The target was an SXP/RAL-2 family protein from Ascaridoidea, containing an Ani s 5-like cation-binding domain: MALLQPQWTTLELLTPKFLSDATAEARQQFAQIIFDNSLTIAQIREKLNEWAAQQGPEIQSEFEAAQMEMKSGLEQVSKAIPQSSLSDAAKEAFAKLQEMVADMDQTAGQQREQIMSYIDSLPQEVRSEMNGYIQSVVKDAVVAIKAKIQ

The starting design was a 92-residue minibinder: MEELKELFEAAYKVMFIFLAIIFVMKARLERRIERVRKAKKEGDPKKLKEEKQELQEDLEDFEKFAEKFLKISDELLEKAEKKKKKKKKKKK

Backbone model:
């Protein structure tokens, strides 16, 4: 089990509808684009739009819907963090990460290194607080959904 | 296994994108719940059965994702604590 093509098996939990409906070849092409550290973020976005257009109207529509959902999710994060009980230092750290992710002109590799270096520079207390916040959001989401199903 | 862990470690270091994914998955589940309620009101037993199955499948996927994330997050915190203990010993 662990020796078979694990990258698609392990990504099934994160797979949006447009990838589930795509062929295995199309999913592999998508992965080659998002994991290419030599492309700028702008180039990745452009190549993903071209990729989606090649898959036909159903998958293209699903991809565009997923982009809108992600945009809405990012807007919710931007509103939630300032209203949280996080320290000012943790709120500033999340804001700095948001700025780094928004830089479309760096390569994916440069962005990753910048983000990793920044996180490593933070006091351990700040990193622990940020991690604890993410864990609490995940746990609260599970509880809230299960309560609505009952 | 190791590839999923590497993916989570990368996403963990870009923490706010990971939060956005959680909000997206939660919103999708809430929409599924609404579809089940709507099918129940319309009195279409075939559609109700189908929507309940889709909700259950998406919920299982979300719970598996949440479980794996929390496990990897705990492992990363344990590694950080061990590095701190080594640094304290070296200062002496």

The site was largely helical and hydrophobic. The binder's second helix lay against target residues including L74, V77, F94, I134 and V137, while its third followed the target from N131 to I149. Charged target residues such as E69, K146 and K148 offered salt bridges. All structures and binding outcomes here were estimated by computation, and none was measured.

Trial 1 made L19→Y/R31→Y/L55→F, and predicted binding went down. The starting design remained the working design, the best found so far. Binder L19 had nestled among target V77, F94, Y133, I134 and V137, binder R31 had paired with target E69, and binder L55 had touched target I149. Tyrosine may have crowded the first site and could not replace the salt bridge, but the variant had no reliable pose to confirm either idea.

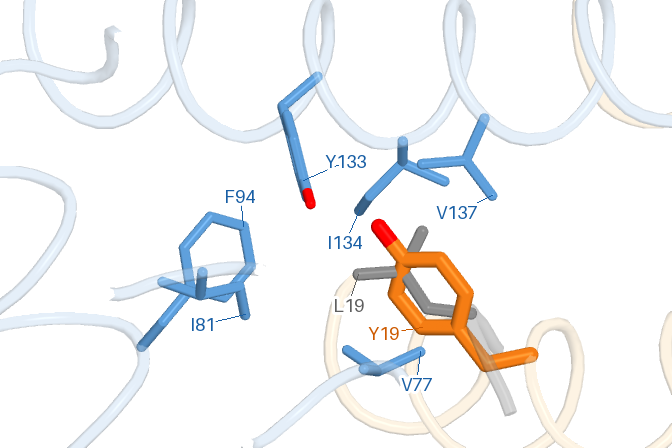
L19→Y among target V77, I81, F94, Y133, I134 and V137, with the old side chain gray, the new one orange and target residues blue. Here and below, any dashes link polar atoms that lie close in one sampled model; some don't hold up in repeat predictions, and the text doesn't count them.

Trial 2 put E3→T/L19→H on the binder, and modelled binding fell below that of the working design. Again, no dependable pose emerged. Binder E3 had only grazed target Q7, so the likelier cause was a polar histidine in leucine's hydrophobic pocket.

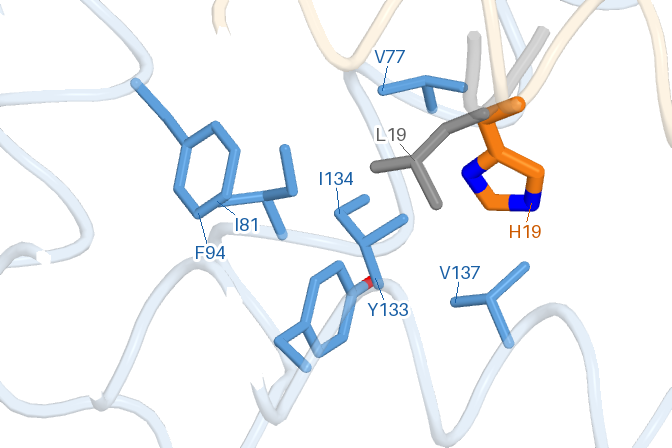
L19→H among target V77, I81, F94, Y133, I134 and V137.

In trial 3, K68→Y/E78→M was predicted to help greatly. Neither old side chain had held a steady contact, whereas binder Y68 packed on target Q7 and binder M78 on target S128. The pose shifted, bringing binder F62 onto target I145 and separating binder Y12 from target N131. Replacing two idle charges with side chains able to pack probably contributed, and both edits entered the working design.

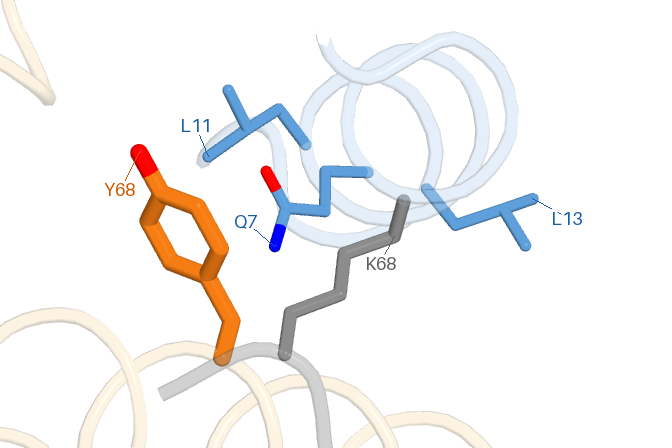
K68→Y with target Q7, L11 and L13.

Given I22→F/L70→M in trial 4, the variant was expected to roughly equal the working design. Binder F22 kept target V138 and added A141, while binder M70 reproduced leucine's contacts with target Q135, V138 and K139. Both positions appeared to tolerate another hydrophobic side chain, and neither edit was kept.

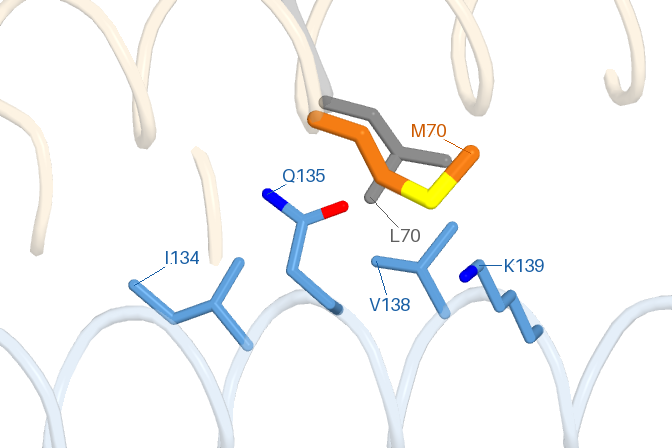
L70→M with target I134, Q135, V138 and K139.

With V14→N/D61→E included, the binder of trial 5 was predicted to outbind the working design. Binder V14 had lacked a steady partner by then, but asparagine reached target I115. Binder D61 had only brushed the target, whereas the longer glutamate packed on target L11, E12 and L13 and hydrogen-bonded to the backbone of the latter two. That extra reach may have helped, although the pose also moved. Both edits were carried forward.

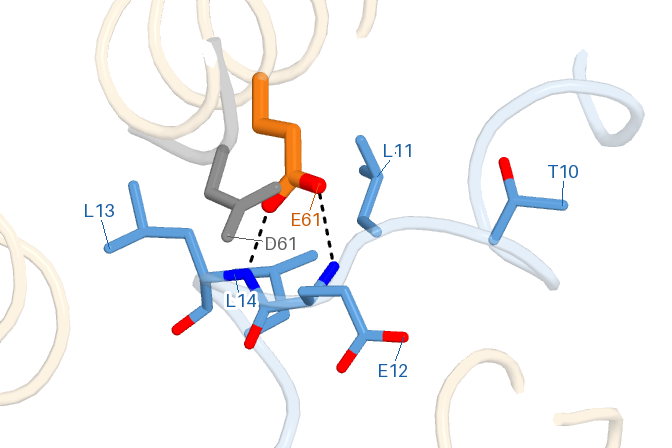
D61→E beside target T10, L11, E12, L13 and L14.

Trial 6 made F23→L/F65→I/A66→N, and predicted binding dropped sharply. Binder position 23 kept target Q76 but lost V77, and position 65 traded target W8 for L14. Binder N66 pressed a polar amide against target V138 and V142, which alanine had scarcely touched. Both the loss of aromatic surface and this polar mismatch could have been costly.

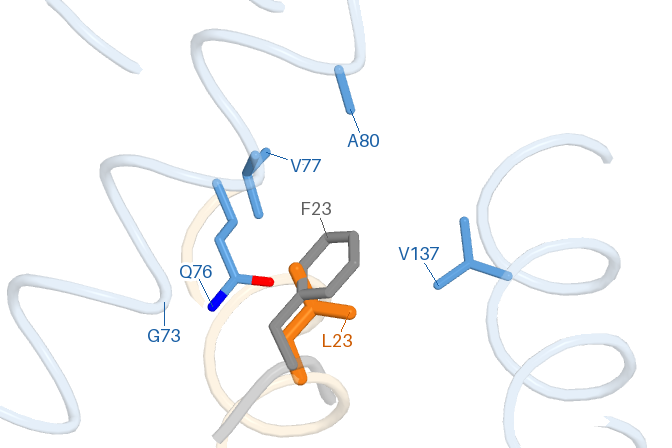
F23→L with target G73, Q76, V77, A80 and V137.

Trial 7 put Y12→E/F69→L/L70→A on the binder, lowering modelled binding. Position 12 was marginal before and after. Binder F69 had covered target I134, Q135 and V138, but leucine held only V138. Alanine at 70 gave up most of the packing on target Q135 and K139, and binder D74 lost its hydrogen bond to target Q135. Shrinking two neighbours probably left this helix underpacked.

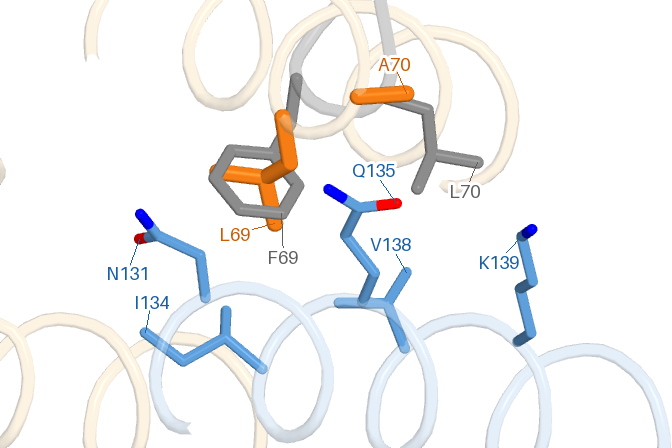
F69→L/L70→A with target N131, I134, Q135, V138 and K139.

In trial 8, I33→F/F65→I was predicted to hurt badly. Binder I33 had fitted against target I145 and I149, whereas phenylalanine lay on target K148, apparently a poorer match. Binder I65 again exchanged target W8 for L14. Two large losses now shared F65→I, which made it a suspect without isolating it.

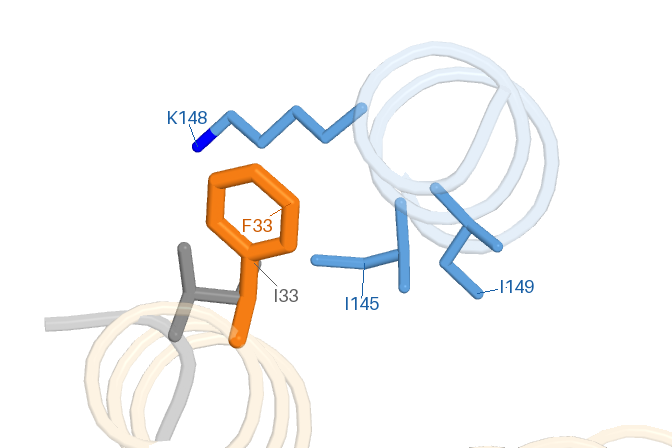
I33→F with target I145, K148 and I149.

Given L19→E/M25→D in trial 9, the variant was expected to fall short of the working design. Binder E19 hydrogen-bonded to target Y133 but lost F94 and I134. Binder D25 kept methionine's partners, target L13 and L14, and bonded to the L13 backbone, yet sat near the like-charged target E12. The new hydrogen bonds probably could not repay the cost of placing acids against hydrophobic surfaces.

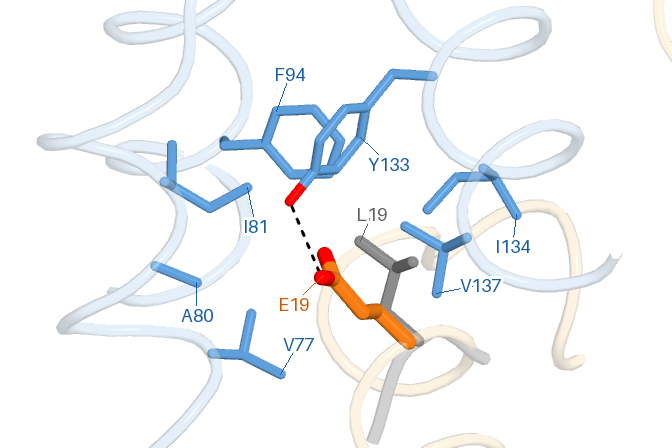
L19→E among target V77, A80, I81, F94, Y133, I134 and V137.

With E3→I/F69→L included, the binder of trial 10 was predicted to underperform the working design. Binder I3 packed on target F30 and A31, where glutamate had made little contact. Binder L69, however, again lost target I134 and Q135. The repeat suggested that the phenylalanine ring mattered more than added packing near the binder's tip.

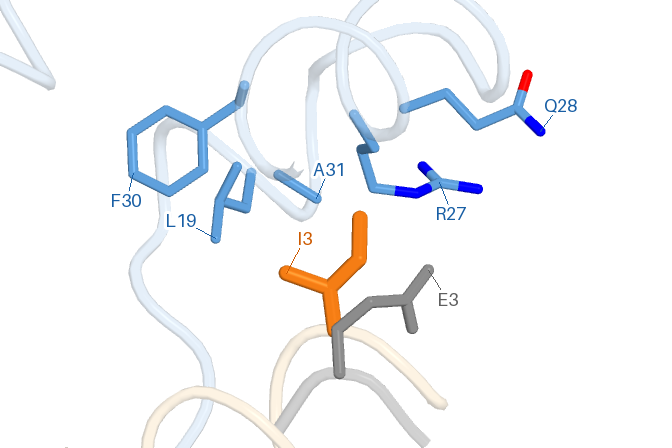
E3→I with target L19, R27, Q28, F30 and A31.

Trial 11 made R28→M/F65→Y, and predicted binding fell steeply. Binder M28 still touched target L13 but lacked arginine's hydrogen bond to that backbone and its salt bridge to target E69. Binder Y65 lay on target L11 and L14 instead of W8, so even an added hydroxyl may have disturbed the ring's fit. Either edit could have been responsible.

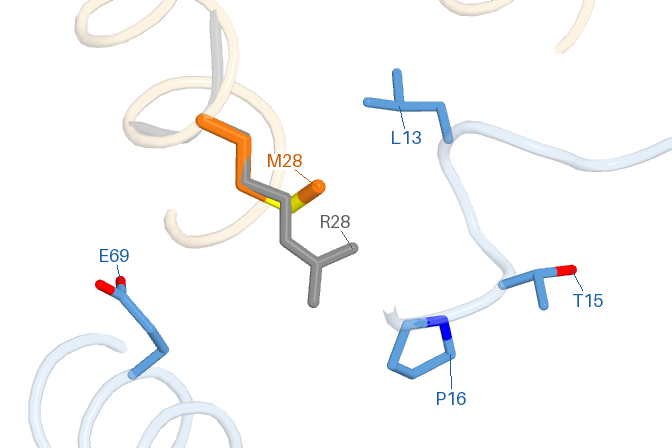
R28→M with target L13, T15, P16 and E69.

Trial 12 put F16→L/E63→K on the binder, and modelled binding declined. Leucine at 16 kept target L97 and Q98, gained F94, and lost L74 and V77. Reversing the charge at binder position 63 removed its salt bridge to target K146, a plausible cause that could not be separated from the repacking.

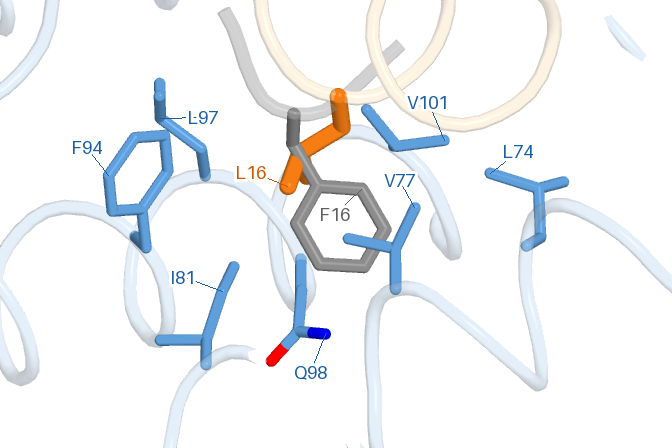
F16→L with target L74, V77, I81, F94, L97, Q98 and V101.

In trial 13, A20→V/F23→Y seemed to do little to predicted binding and was not kept. Binder V20 added target M70 and V77 to alanine's partners, G73 and L74. Binder Y23 retained target Q76 and V77 and added V137. There was apparently room for both, but more contacts brought no clear benefit.

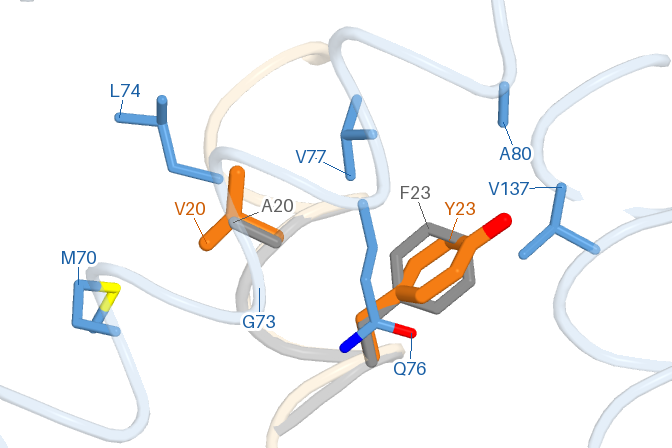
F23→Y/A20→V with target M70, G73, L74, Q76, V77, A80 and V137.

Given K5→I/R28→H in trial 14, the variant was expected to bind about as well as the working design, which stayed unchanged. Binder position 5 had no steady contact either way. Binder H28 kept target L13 but, like methionine, lost the hydrogen bond and salt bridge. Those interactions therefore looked dispensable, shifting suspicion for trial 11 toward F65→Y.

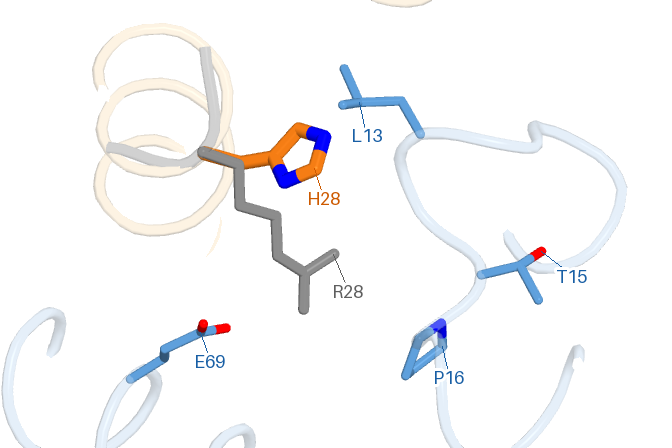
R28→H with target L13, T15, P16 and E69.

With R37→G/E81→Y included, the binder of trial 15 was predicted to track the working design closely, and the edits were dropped. Glycine removed a hydrogen bond to the backbone of target K148. Binder E81 had grazed target R127, and tyrosine found no stable partner. These peripheral contacts apparently contributed little.

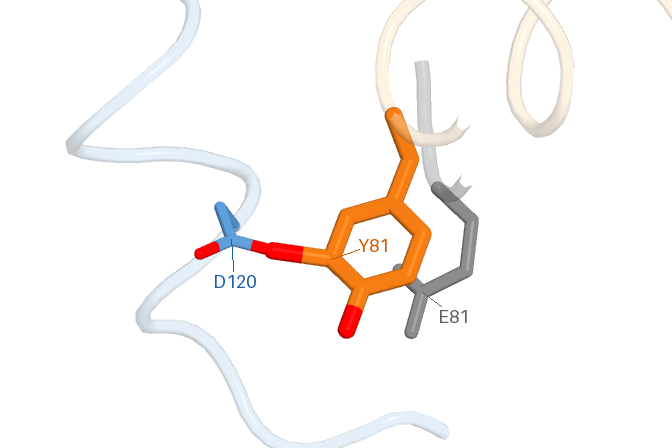
E81→Y with target D120, the old binder laid onto the new pose.

Trial 16 made L29→E/F62→D/E81→D, and predicted binding plunged. Binder F62 had spanned target L13, A141 and V142, whereas aspartate made only glancing contact with target V142 and I145. Binder E29 kept target I145 but lost L13. A new salt bridge from binder D81 to target R127 did not compensate, probably because two hydrophobic anchors had become charges.

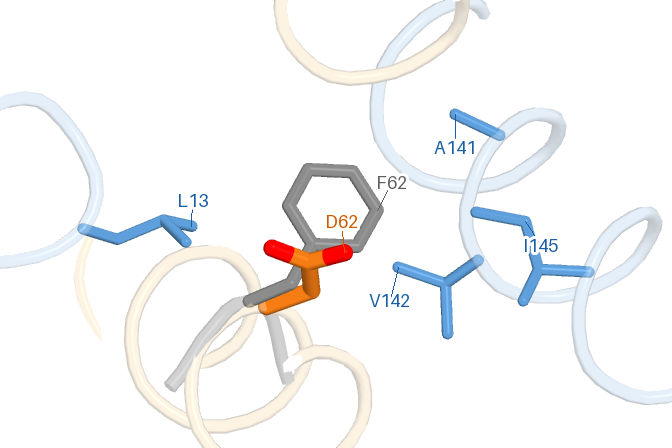
F62→D with target L13, A141, V142 and I145.

Trial 17 put F8→V/F16→T/Y68→M on the binder, and modelled binding rose above that of the working design. Binder V8 and M68 held no steady contacts, although both former rings had packed on target W8 and the tyrosine had also bonded to the backbone of target L4. Binder T16 kept target Q98 and gained V101, but lost L74, V77 and L97. Elsewhere, binder L7, F18 and I22 gained target W8, V138 and V137, respectively. The edited residues' contacts did not explain the improvement, though smaller side chains may have let the helices settle better. All three edits were kept.

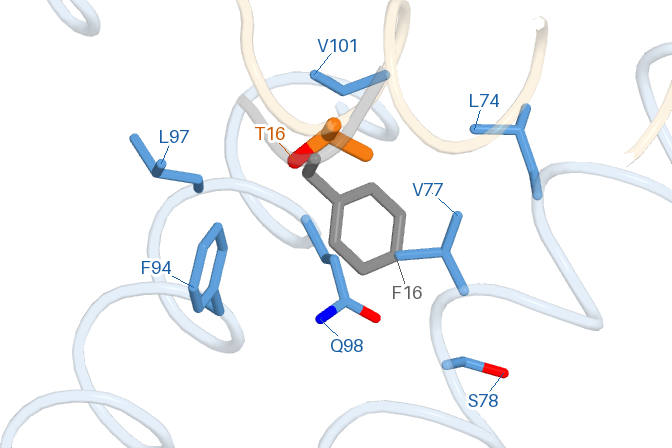
F16→T with target L74, V77, S78, F94, L97, Q98 and V101.

That variant was the best overall, with a confidently modelled interface and predicted binding far above the start. It carried F8→V/V14→N/F16→T/D61→E/K68→M/E78→M: MEELKELVEAAYKNMTIFLAIIFVMKARLERRIERVRKAKKEGDPKKLKEEKQELQEDLEEFEKFAEMFLKISDELLMKAEKKKKKKKKKKK

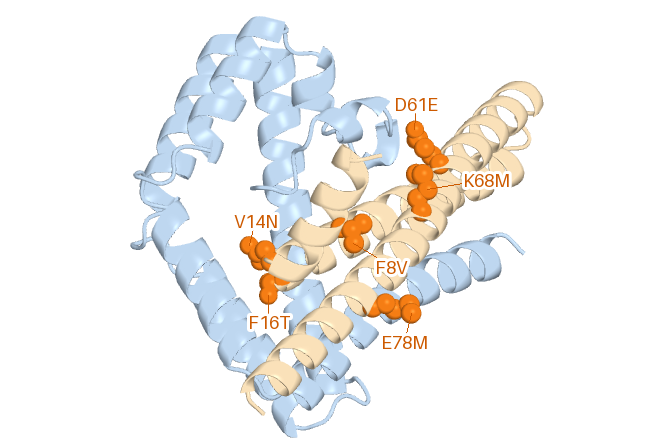
The final complex, with the target pale blue, the binder pale orange and side chains that differ from the start as orange spheres.

Because edits always came in groups, the lessons for single positions were inferences. The predictions favored a hydrophobic core, with binder L19 among target V77, Y133, I134 and V137, binder F69 on target I134 and V138, and binder F62 on target L13, A141 and V142. They also favored aliphatic side chains at binder positions 25, 29 and 33, against target L13, L14, I145 and I149. Phenylalanine was preferred at binder position 65, by the target's N-terminal stretch, since every variant that replaced it fared far worse.

There was more latitude at binder positions 20 (alanine or valine), 22 (isoleucine or phenylalanine), 23 (phenylalanine or tyrosine) and 70 (leucine or methionine), and positions 8, 16 and 68 did not need rings. Among polar contacts, the predictions favored binder E61 reaching the backbone of target E12 and L13, and binder E63 facing target K146, while the bonds from binder R28 and R37 appeared optional. They disfavored polar or charged groups on the hydrophobic patches, smaller side chains at binder positions 62 and 69, and giving up core packing for a new hydrogen bond or peripheral salt bridge.